Scientist: A lone tryptophan stands out among the aromatic rings on the strands of our target, a bacterial cold-shock domain (CSD) protein. The binder is a nanobody, and both chains are numbered sequentially, without an antibody scheme.

The target is: MAKMTGTVKWFSARRGYGFISDETEKDYFVHFSEIQTEGFRTLKPGQQVTFEAAEDEQGRELAKEVYPEDAVAEEEELGTSEAGL

The starting binder is: QVQLVESGGGLVQAGGSLRLSCAASRRNLILLEMAWFRQAPGKEREFVAKIDWRSGSTTYGDSVKGRFTISRDKGKNTVYLQMDSLKPEDTAVYYCAAEALPYGARSPDGTVYWGQGTQVTVSS

Folding the sequences together gives this model.
């Protein structure tokens, strides 16, 4: 498993998934269950993260063990824009 | 454009059984849901069955409930439709459909992809 840095391309808290792009603009699918936060499991576009690159059985690129870097503090102190799924 | 490949259609006598398969190709897609629809000549396309890809939860159209079973094999990226107790009114072209999220998508909305269809003919 390779540890990587990436930027959240978009994430839908309503749908429970999104994409993270690495520095080469390669996309990795992220399910909300992989987001490693103490509070609500969500991400914001442009948010910096670290993650493990993985593949499913069909070779599709996945992001696992996603740790947000310090990105959501500029939001209201009551949390992110949406609660976890 | 070779993303969904249906197979297993054919001619069968009433009361018989048939199993359809639909394989999703390896085309940078995250599967969200797969489904079967059917269309008889001169009629609108009818929902038959669907399966949520992640959870495996299934939903059936009223006309097939109890006779048809949808299932999936995630490792083969394939959905199946087991059709039992077939009736002449089940005669139709059966279409596989998938809601999927292509890599590179800029929106959380999945895209629906359709297979080319496979003919099922039930003789009386």
């Amino acid at each position: 498993m390779a540890k990587m840095t990436g930027t959240v391309k978009w994430f839908s808290a309503r749908r429970g998934y999104g994409f993270i792009s690495d520095e080469t603009e390669k996309d990795y699918f992220v399910h909300f269950s992989e987001i490693q936060t103490e509070g609500f499991r969500t991400l914001k576009p442009g948010q910096q993260v670290t993650f493990e690159a993985a593949e499913d059985e069909q070779g599709r690129e996945l992001a696992k063990e996603v740790y947000p870097e310090d990105a959501v503090a500029e939001e209201e102190e009551l949390g992110t824009s949406e609660a976890g799924l | 454009q070779v993303q969904l490949v249906e197979s297993g259609g054919g001619l069968v006598q009433a009361g018989g059984s048939l199993r359809l398969s639909c394989a999703a190709s390896r085309r940078n897609l995250i599967l969200l849901e797969m489904a079967w629809f059917r269309q008889a000549p001169g009629k609108e396309r009818e929902f038959v069955a669907k399966i949520d890809w992640r959870s495996g939860s299934t939903t059936y159209g009223d006309s097939v409930k109890g006779r048809f079973t949808i299932s999936r094999d995630k490792g083969k990226n394939t959905v199946y439709l087991q059709m039992d107790s077939l009736k002449p009114e089940d005669t139709a072209v059966y279409y596989c459909a998938a809601e999927a999220l292509p890599y590179g998508a800029r929106s959380p909305d999945g895209t629906v992809y359709w297979g080319q269809g496979t003919q099922v003919t039930v003789s009386s």

How do they meet?

Colleague: That tryptophan, W10, shares a face with target Y17, F19 and F29, bordered by charged R15, D27 and R60. The binder's CDR3 loop covers W10 and F19, CDR1 lies against F29 and R60, and CDR2 reaches target H31. Every structure here, like every gain, loss or tie, is a computational estimate rather than a measurement.

Scientist: Call the best design so far the parent. Is predicted binding worse or better with R54K+Y103K?

Colleague: Far worse. In the parent, R54 in CDR2 hydrogen-bonds to target H31. Y103 in CDR3 rests against target F19, D27, R60 and E61, and hydrogen-bonds to the E61 backbone. Lysine keeps the charge at 54 but removes the ring at 103, and the variant has no reliable placement.

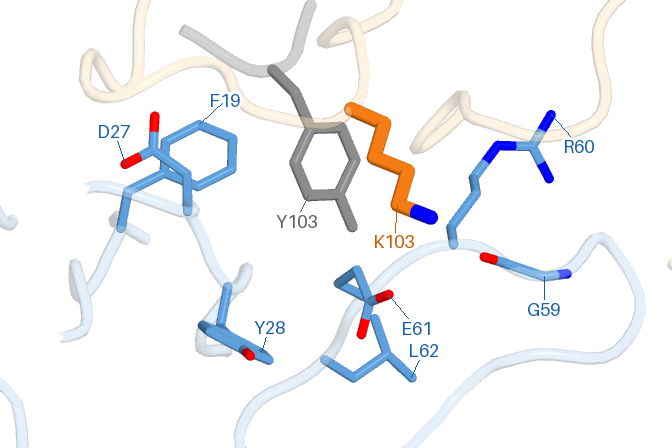
Y103K laid onto the parent's pose, with the old side chain gray, the new orange, and target residues including F19, D27 and E61 blue. In every panel, a dashed line is a polar contact in that particular model; some don't hold up in repeat predictions, and the text doesn't count them.

Scientist: Where does R26G+L29D+Y103N stand against the parent in predicted binding?

Colleague: Behind it. In CDR1, R26 has no steady partner, while the L29 backbone bonds to target R60. Asparagine at 103 can hydrogen-bond but lacks tyrosine's broad face. That may matter, though the new contacts are uncertain.

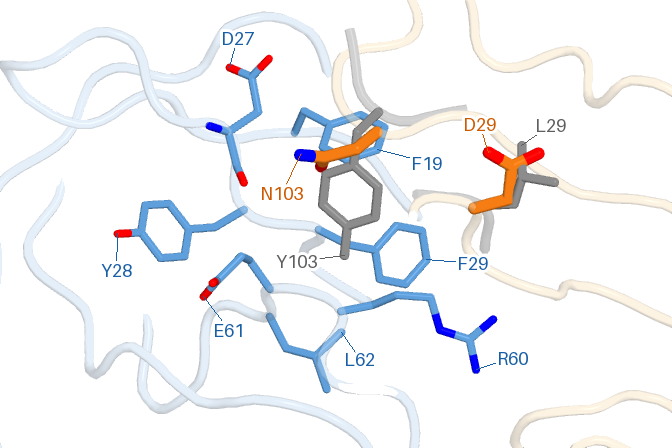
Y103N and L29D with target F19, D27, F29 and R60.

Scientist: Is modelled binding preserved, improved or reduced following E99W+Y103V?

Colleague: Greatly reduced, with no dependable pose. Tryptophan cannot make the salt bridge from CDR3's E99 to target R15, and valine is much shorter than Y103. Either loss could be responsible.

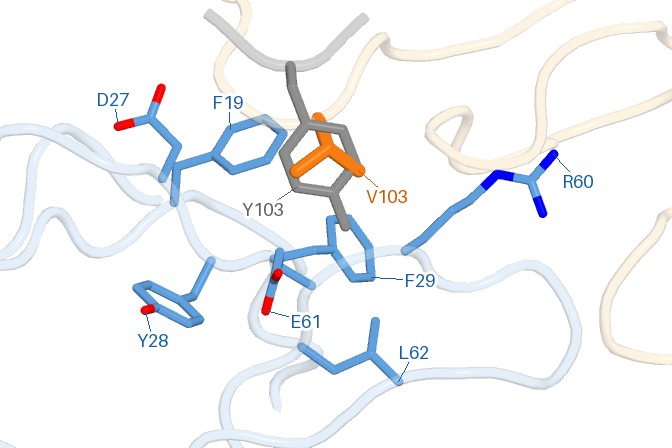
Y103V laid onto the parent's pose, beside target F19, D27 and E61.

Scientist: With Y103F+A105T+S107E, would the binder be expected to hold more firmly?

Colleague: No, much less firmly. Phenylalanine keeps the ring but drops the hydroxyl that can bond to target E61. Threonine adds branching where A105's backbone bonds to target W10, and glutamate adds charge where S107 grazes that tryptophan. The arrangement is too uncertain to separate these effects.

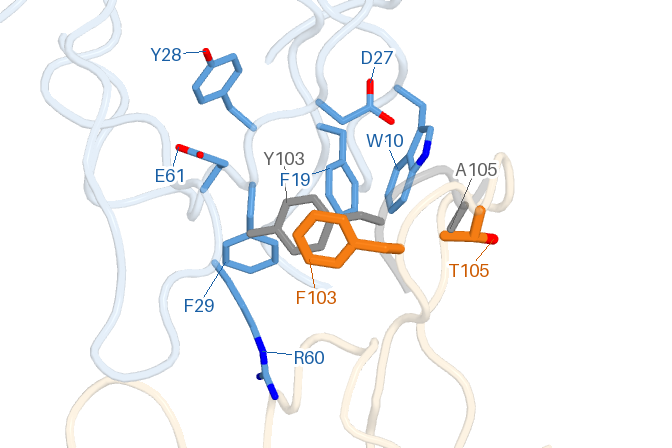
Y103F and A105T with target W10, F19 and E61.

Scientist: Does R26M+R54Y make computed binding worse or better?

Colleague: Better, so this becomes the parent. Y54 trades arginine's hydrogen bond to target H31 for packing against F29, H31 and L62, while M26 brushes target R60. Binder L32 gains target F29, though Y103 loses its packing with R60. A ring plausibly suits this largely nonpolar patch, but neither substitution is tested alone.

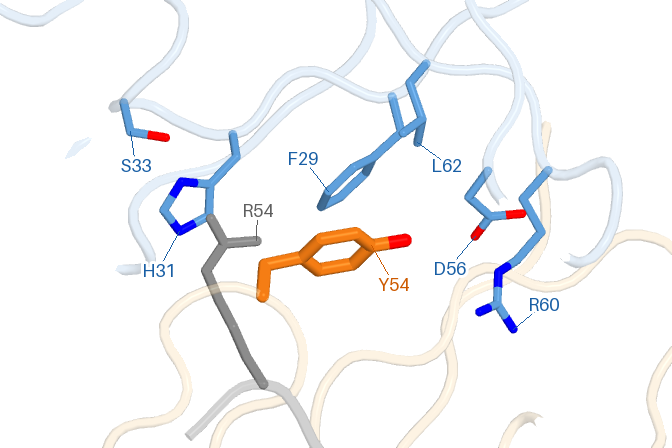
R54Y with target F29, H31, D56 and L62.

Scientist: Where do the predictions put L101F+Y103W?

Colleague: Far behind the new parent. In CDR3, L101 already nestles against target W10, Y17 and F19, with Y103 alongside. Enlarging both may overcrowd that face, although there is no trustworthy pose to confirm it.

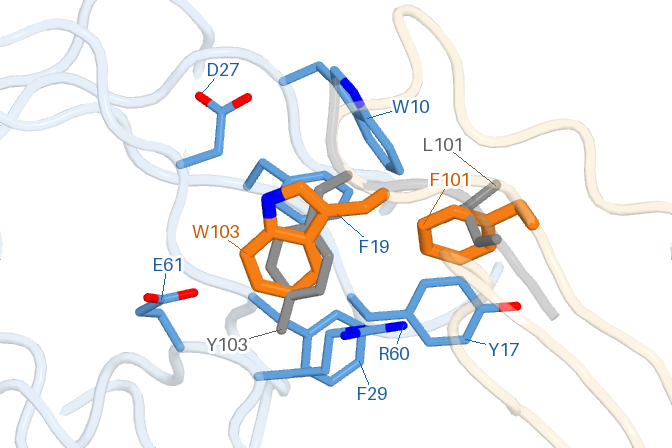
Y103W and L101F with target W10, Y17 and F19.

Scientist: What happens to predicted binding following L29M+S55A?

Colleague: It improves, and both carry forward. L29 only skims target R60 in this parent, whereas M29 makes a backbone hydrogen bond to it. Position 55 in CDR2 has no steady contact either way, and binder L101 loses its packing with target F19. The loops may settle differently, but the contacts explain little.

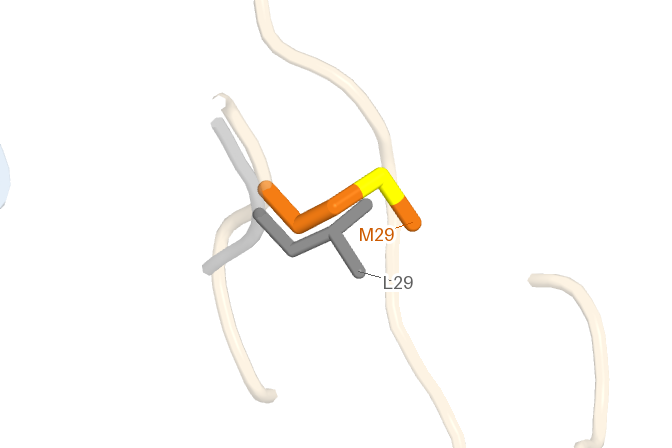
L29M, with no target residue near enough to draw.

Scientist: Would P102K+A105L give a firmer predicted hold?

Colleague: No, a much weaker one. K102 gives up proline's faint contact with target F19, but L105 keeps the backbone bond to target W10, and binder L101 regains F19. Those changes hardly account for the drop. Perhaps proline's rigidity helps shape CDR3.

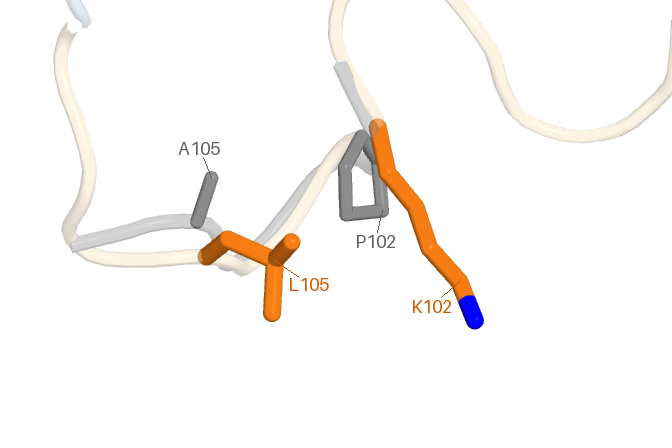
A105L and P102K, with no target residue within drawing range.

Scientist: Is modelled binding worse or better with I30P+W53Y?

Colleague: Worse. I30 in CDR1 lies against target F29 and R60, and proline retains only F29. Either ring at 53 in CDR2 merely grazes R60. Binder Y54, L101 and Y103 all gain packing, so extra contacts alone do not ensure a better design.

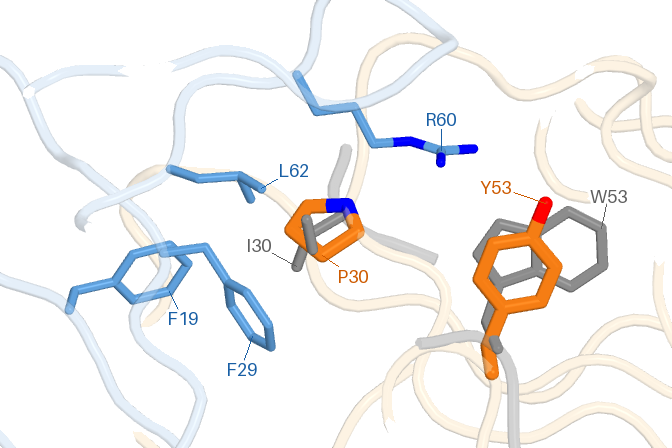
I30P and W53Y with target F29, R60 and L62.

Scientist: Where does N28T+L31I+A100F stand in computed binding?

Colleague: Ahead, and it becomes the parent. I31 presses against target R60, which leucine only brushed. Binder M26 gains a backbone bond to R60, and binder R27 packs and hydrogen-bonds with target Q58. Positions 28 and 100 have no steady contacts before or after. CDR1 seems better seated, but the credit belongs to the whole step.

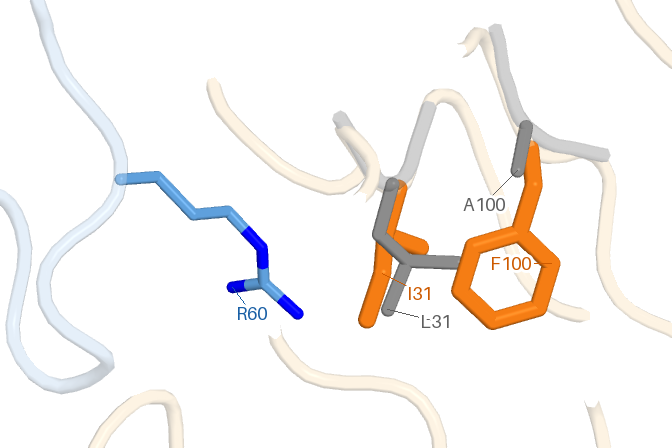
L31I and A100F with target R60.

Scientist: Is predicted binding preserved, improved or reduced following I30V+S107M?

Colleague: Roughly preserved, so the parent stays. V30 keeps target F29 but loses R60, M107 skims target W10 as serine did, and binder D109 gains salt bridges to target R14 and R15. Since valine and proline both lose R60, that loss alone probably doesn't explain the I30P step.

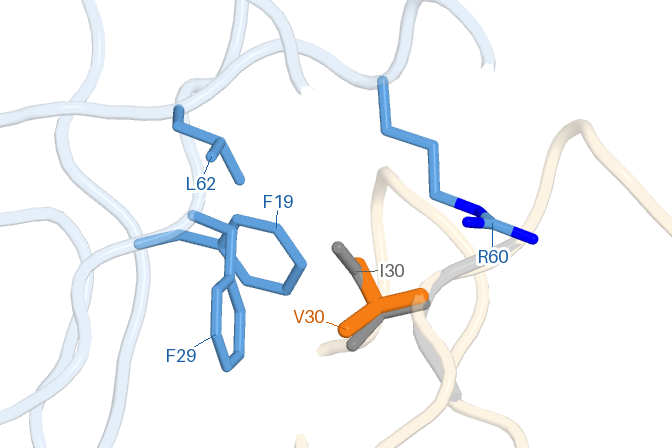
I30V with target F19, F29 and R60.

Scientist: Should we expect a firmer grip from I30F+G104N?

Colleague: No, a far looser one. F30 adds target F19 and L62 to its contacts, but binder M26, R27 and I31 lose interactions with target R60. N104 also loses glycine's backbone bond to target D27. Added bulk may displace either loop.

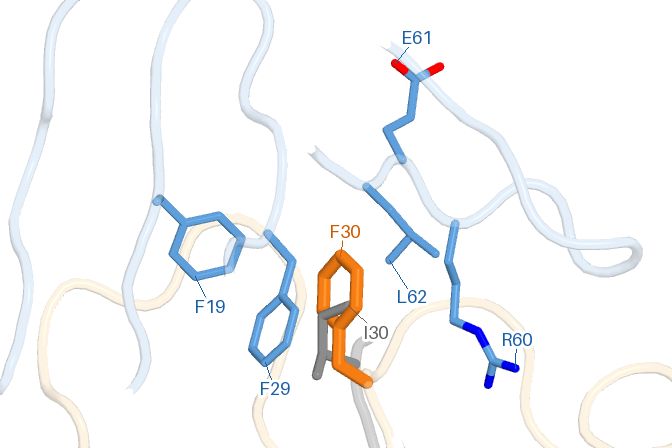
I30F with target F19, F29, R60 and L62.

Scientist: Is computed binding worse or better with A55I+Y103S?

Colleague: Far worse. Isoleucine adds bulk where A55 just reaches target H31. Serine keeps a hydroxyl at 103 but probably cannot span the distance to target E61 or cover F19. No convincing pose emerges.

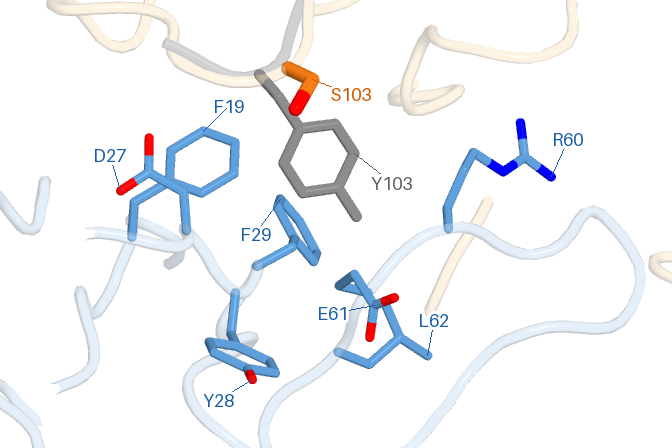
Y103S with target F19, D27 and E61.

Scientist: How does Y54I+A105P compare with the parent in the predictions?

Colleague: It falls far behind, with its placement unresolved. In this parent, Y54 leans on target F29 and hydrogen-bonds to D56, and isoleucine has neither ring nor hydroxyl. Proline lacks a backbone NH and restricts the loop, which could disrupt the bond from 105 to target W10.

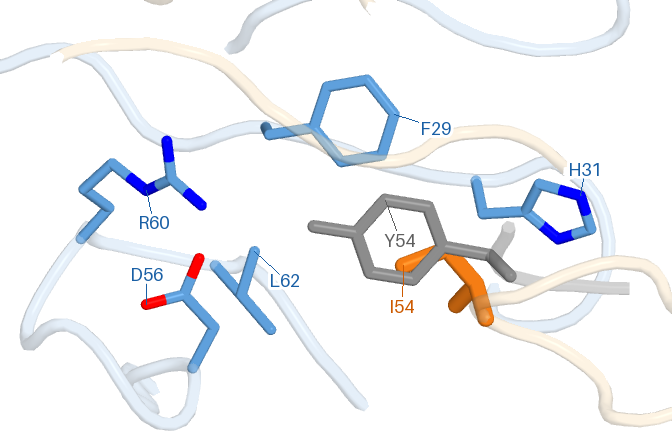
Y54I with target F29, H31 and D56.

Scientist: What becomes of modelled binding following I30T+R106I+P108S?

Colleague: It is sharply reduced. P108 in CDR3 fits against target W10, S12, R15 and Y17, whereas binder R106 only grazes W10. Serine removes a rigid ring, and threonine brings polarity to the position facing target F29. Both may suit aromatic neighbours poorly, though the new geometry is uncertain.

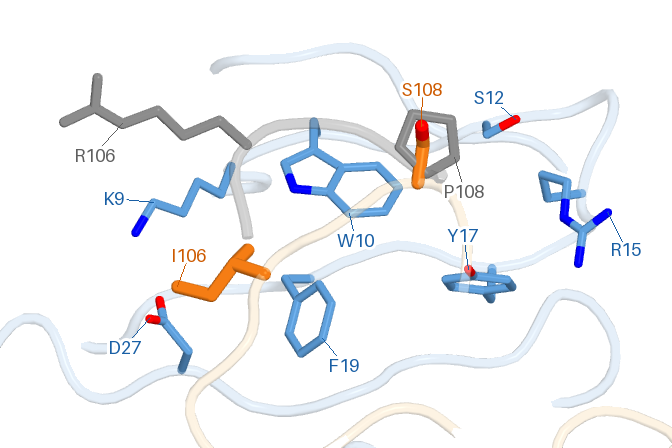
P108S and R106I with target W10, S12, R15 and Y17.

Scientist: Would R27E+Y103V+G104S be predicted to hold more firmly?

Colleague: No, much less firmly. Binder E27 loses arginine's contacts with target Q58 and R60, while V103 and S104 barely reach target F19 and D27. Binder M26, I31 and Y54 also lose interactions, and R106 ends up near target K9, another positive charge. The disruption spans all three loops.

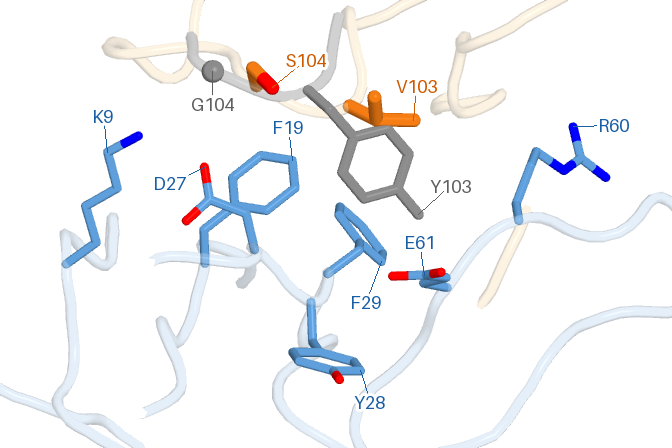
Y103V and G104S with target K9, F19 and D27.

Scientist: Is predicted binding worse or better with E99Q+P102V?

Colleague: Far worse. Glutamine has glutamate's shape without its charge, so the salt bridge to target R15 goes, although binder D109 forms one instead. V102 brushes target F19 as proline did. Backbone bonds from binder M26, R27 and K74 also disappear. Lost charge, lost rigidity or both could contribute.

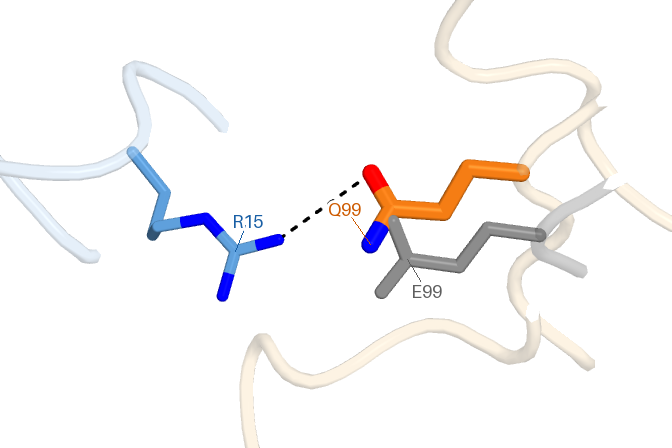
E99Q with target R15.

Scientist: Where does I31N+L32A+Y103N stand in modelled binding?

Colleague: Far behind. In the parent, I31 meets target R60, L32 covers target Y17 and F29, and Y103 lies against target F19. Smaller or more polar replacements presumably strip away packing surface, but the variant cannot be placed reliably.

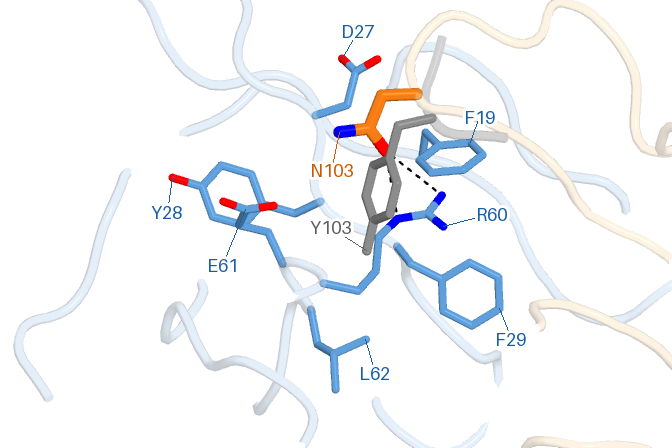
Y103N with target F19, D27, R60 and E61.

Scientist: Is computed binding preserved, improved or reduced following I30L+L32I+A105P?

Colleague: Greatly reduced, again without a clear pose. The CDR1 substitutions keep size and hydrophobicity but shift the branching beside target F29 and Y17. Proline again threatens the backbone bond to target W10, so the isomers cannot be judged separately.

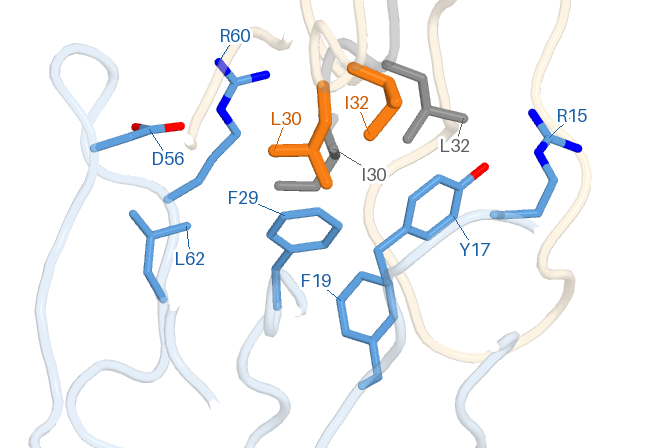
I30L and L32I with target Y17, F29 and R60.

Scientist: Which design comes out best overall?

Colleague: The one carrying R26M+N28T+L29M+L31I+R54Y+S55A+A100F. Its predicted binding is far better than the starting design's, with moderate confidence in the interface.

Its sequence is: QVQLVESGGGLVQAGGSLRLSCAASMRTMIILEMAWFRQAPGKEREFVAKIDWYAGSTTYGDSVKGRFTISRDKGKNTVYLQMDSLKPEDTAVYYCAAEFLPYGARSPDGTVYWGQGTQVTVSS

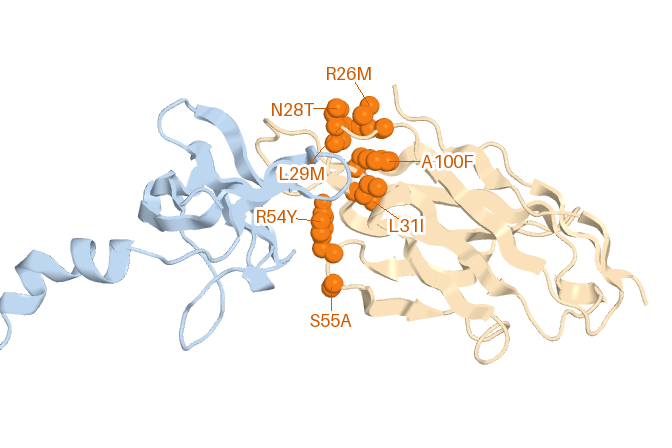
The whole final complex, with the target pale blue, the binder pale orange, and side chains that differ from the start as orange spheres.

Scientist: So what does this target want from a binder?

Colleague: The predictions favor closely fitting nonpolar side chains across its aromatic face, with polar partners around the rim. In CDR3, that means leucine at 101 and proline at 108 against target W10 and Y17, tyrosine at 103 between target F19 and E61, and glutamate at 99 opposite target R15. They also favor keeping P102 and the small G104 and A105, whose backbones bond to target D27 and W10.

The predicted gains come with changes mostly in CDR1 and CDR2. Favored features are isoleucine or valine at 30 and leucine at 32 over target F29, isoleucine at 31 and nearby backbone bonds at target R60, arginine at 27 beside target Q58, and tyrosine at 54 reaching target F29 and D56.

The predictions argue against replacing Y103, removing the charge at 99, enlarging 104 or 105, or putting a ring at 30. Every step combines substitutions, however, so each of these preferences remains an inference.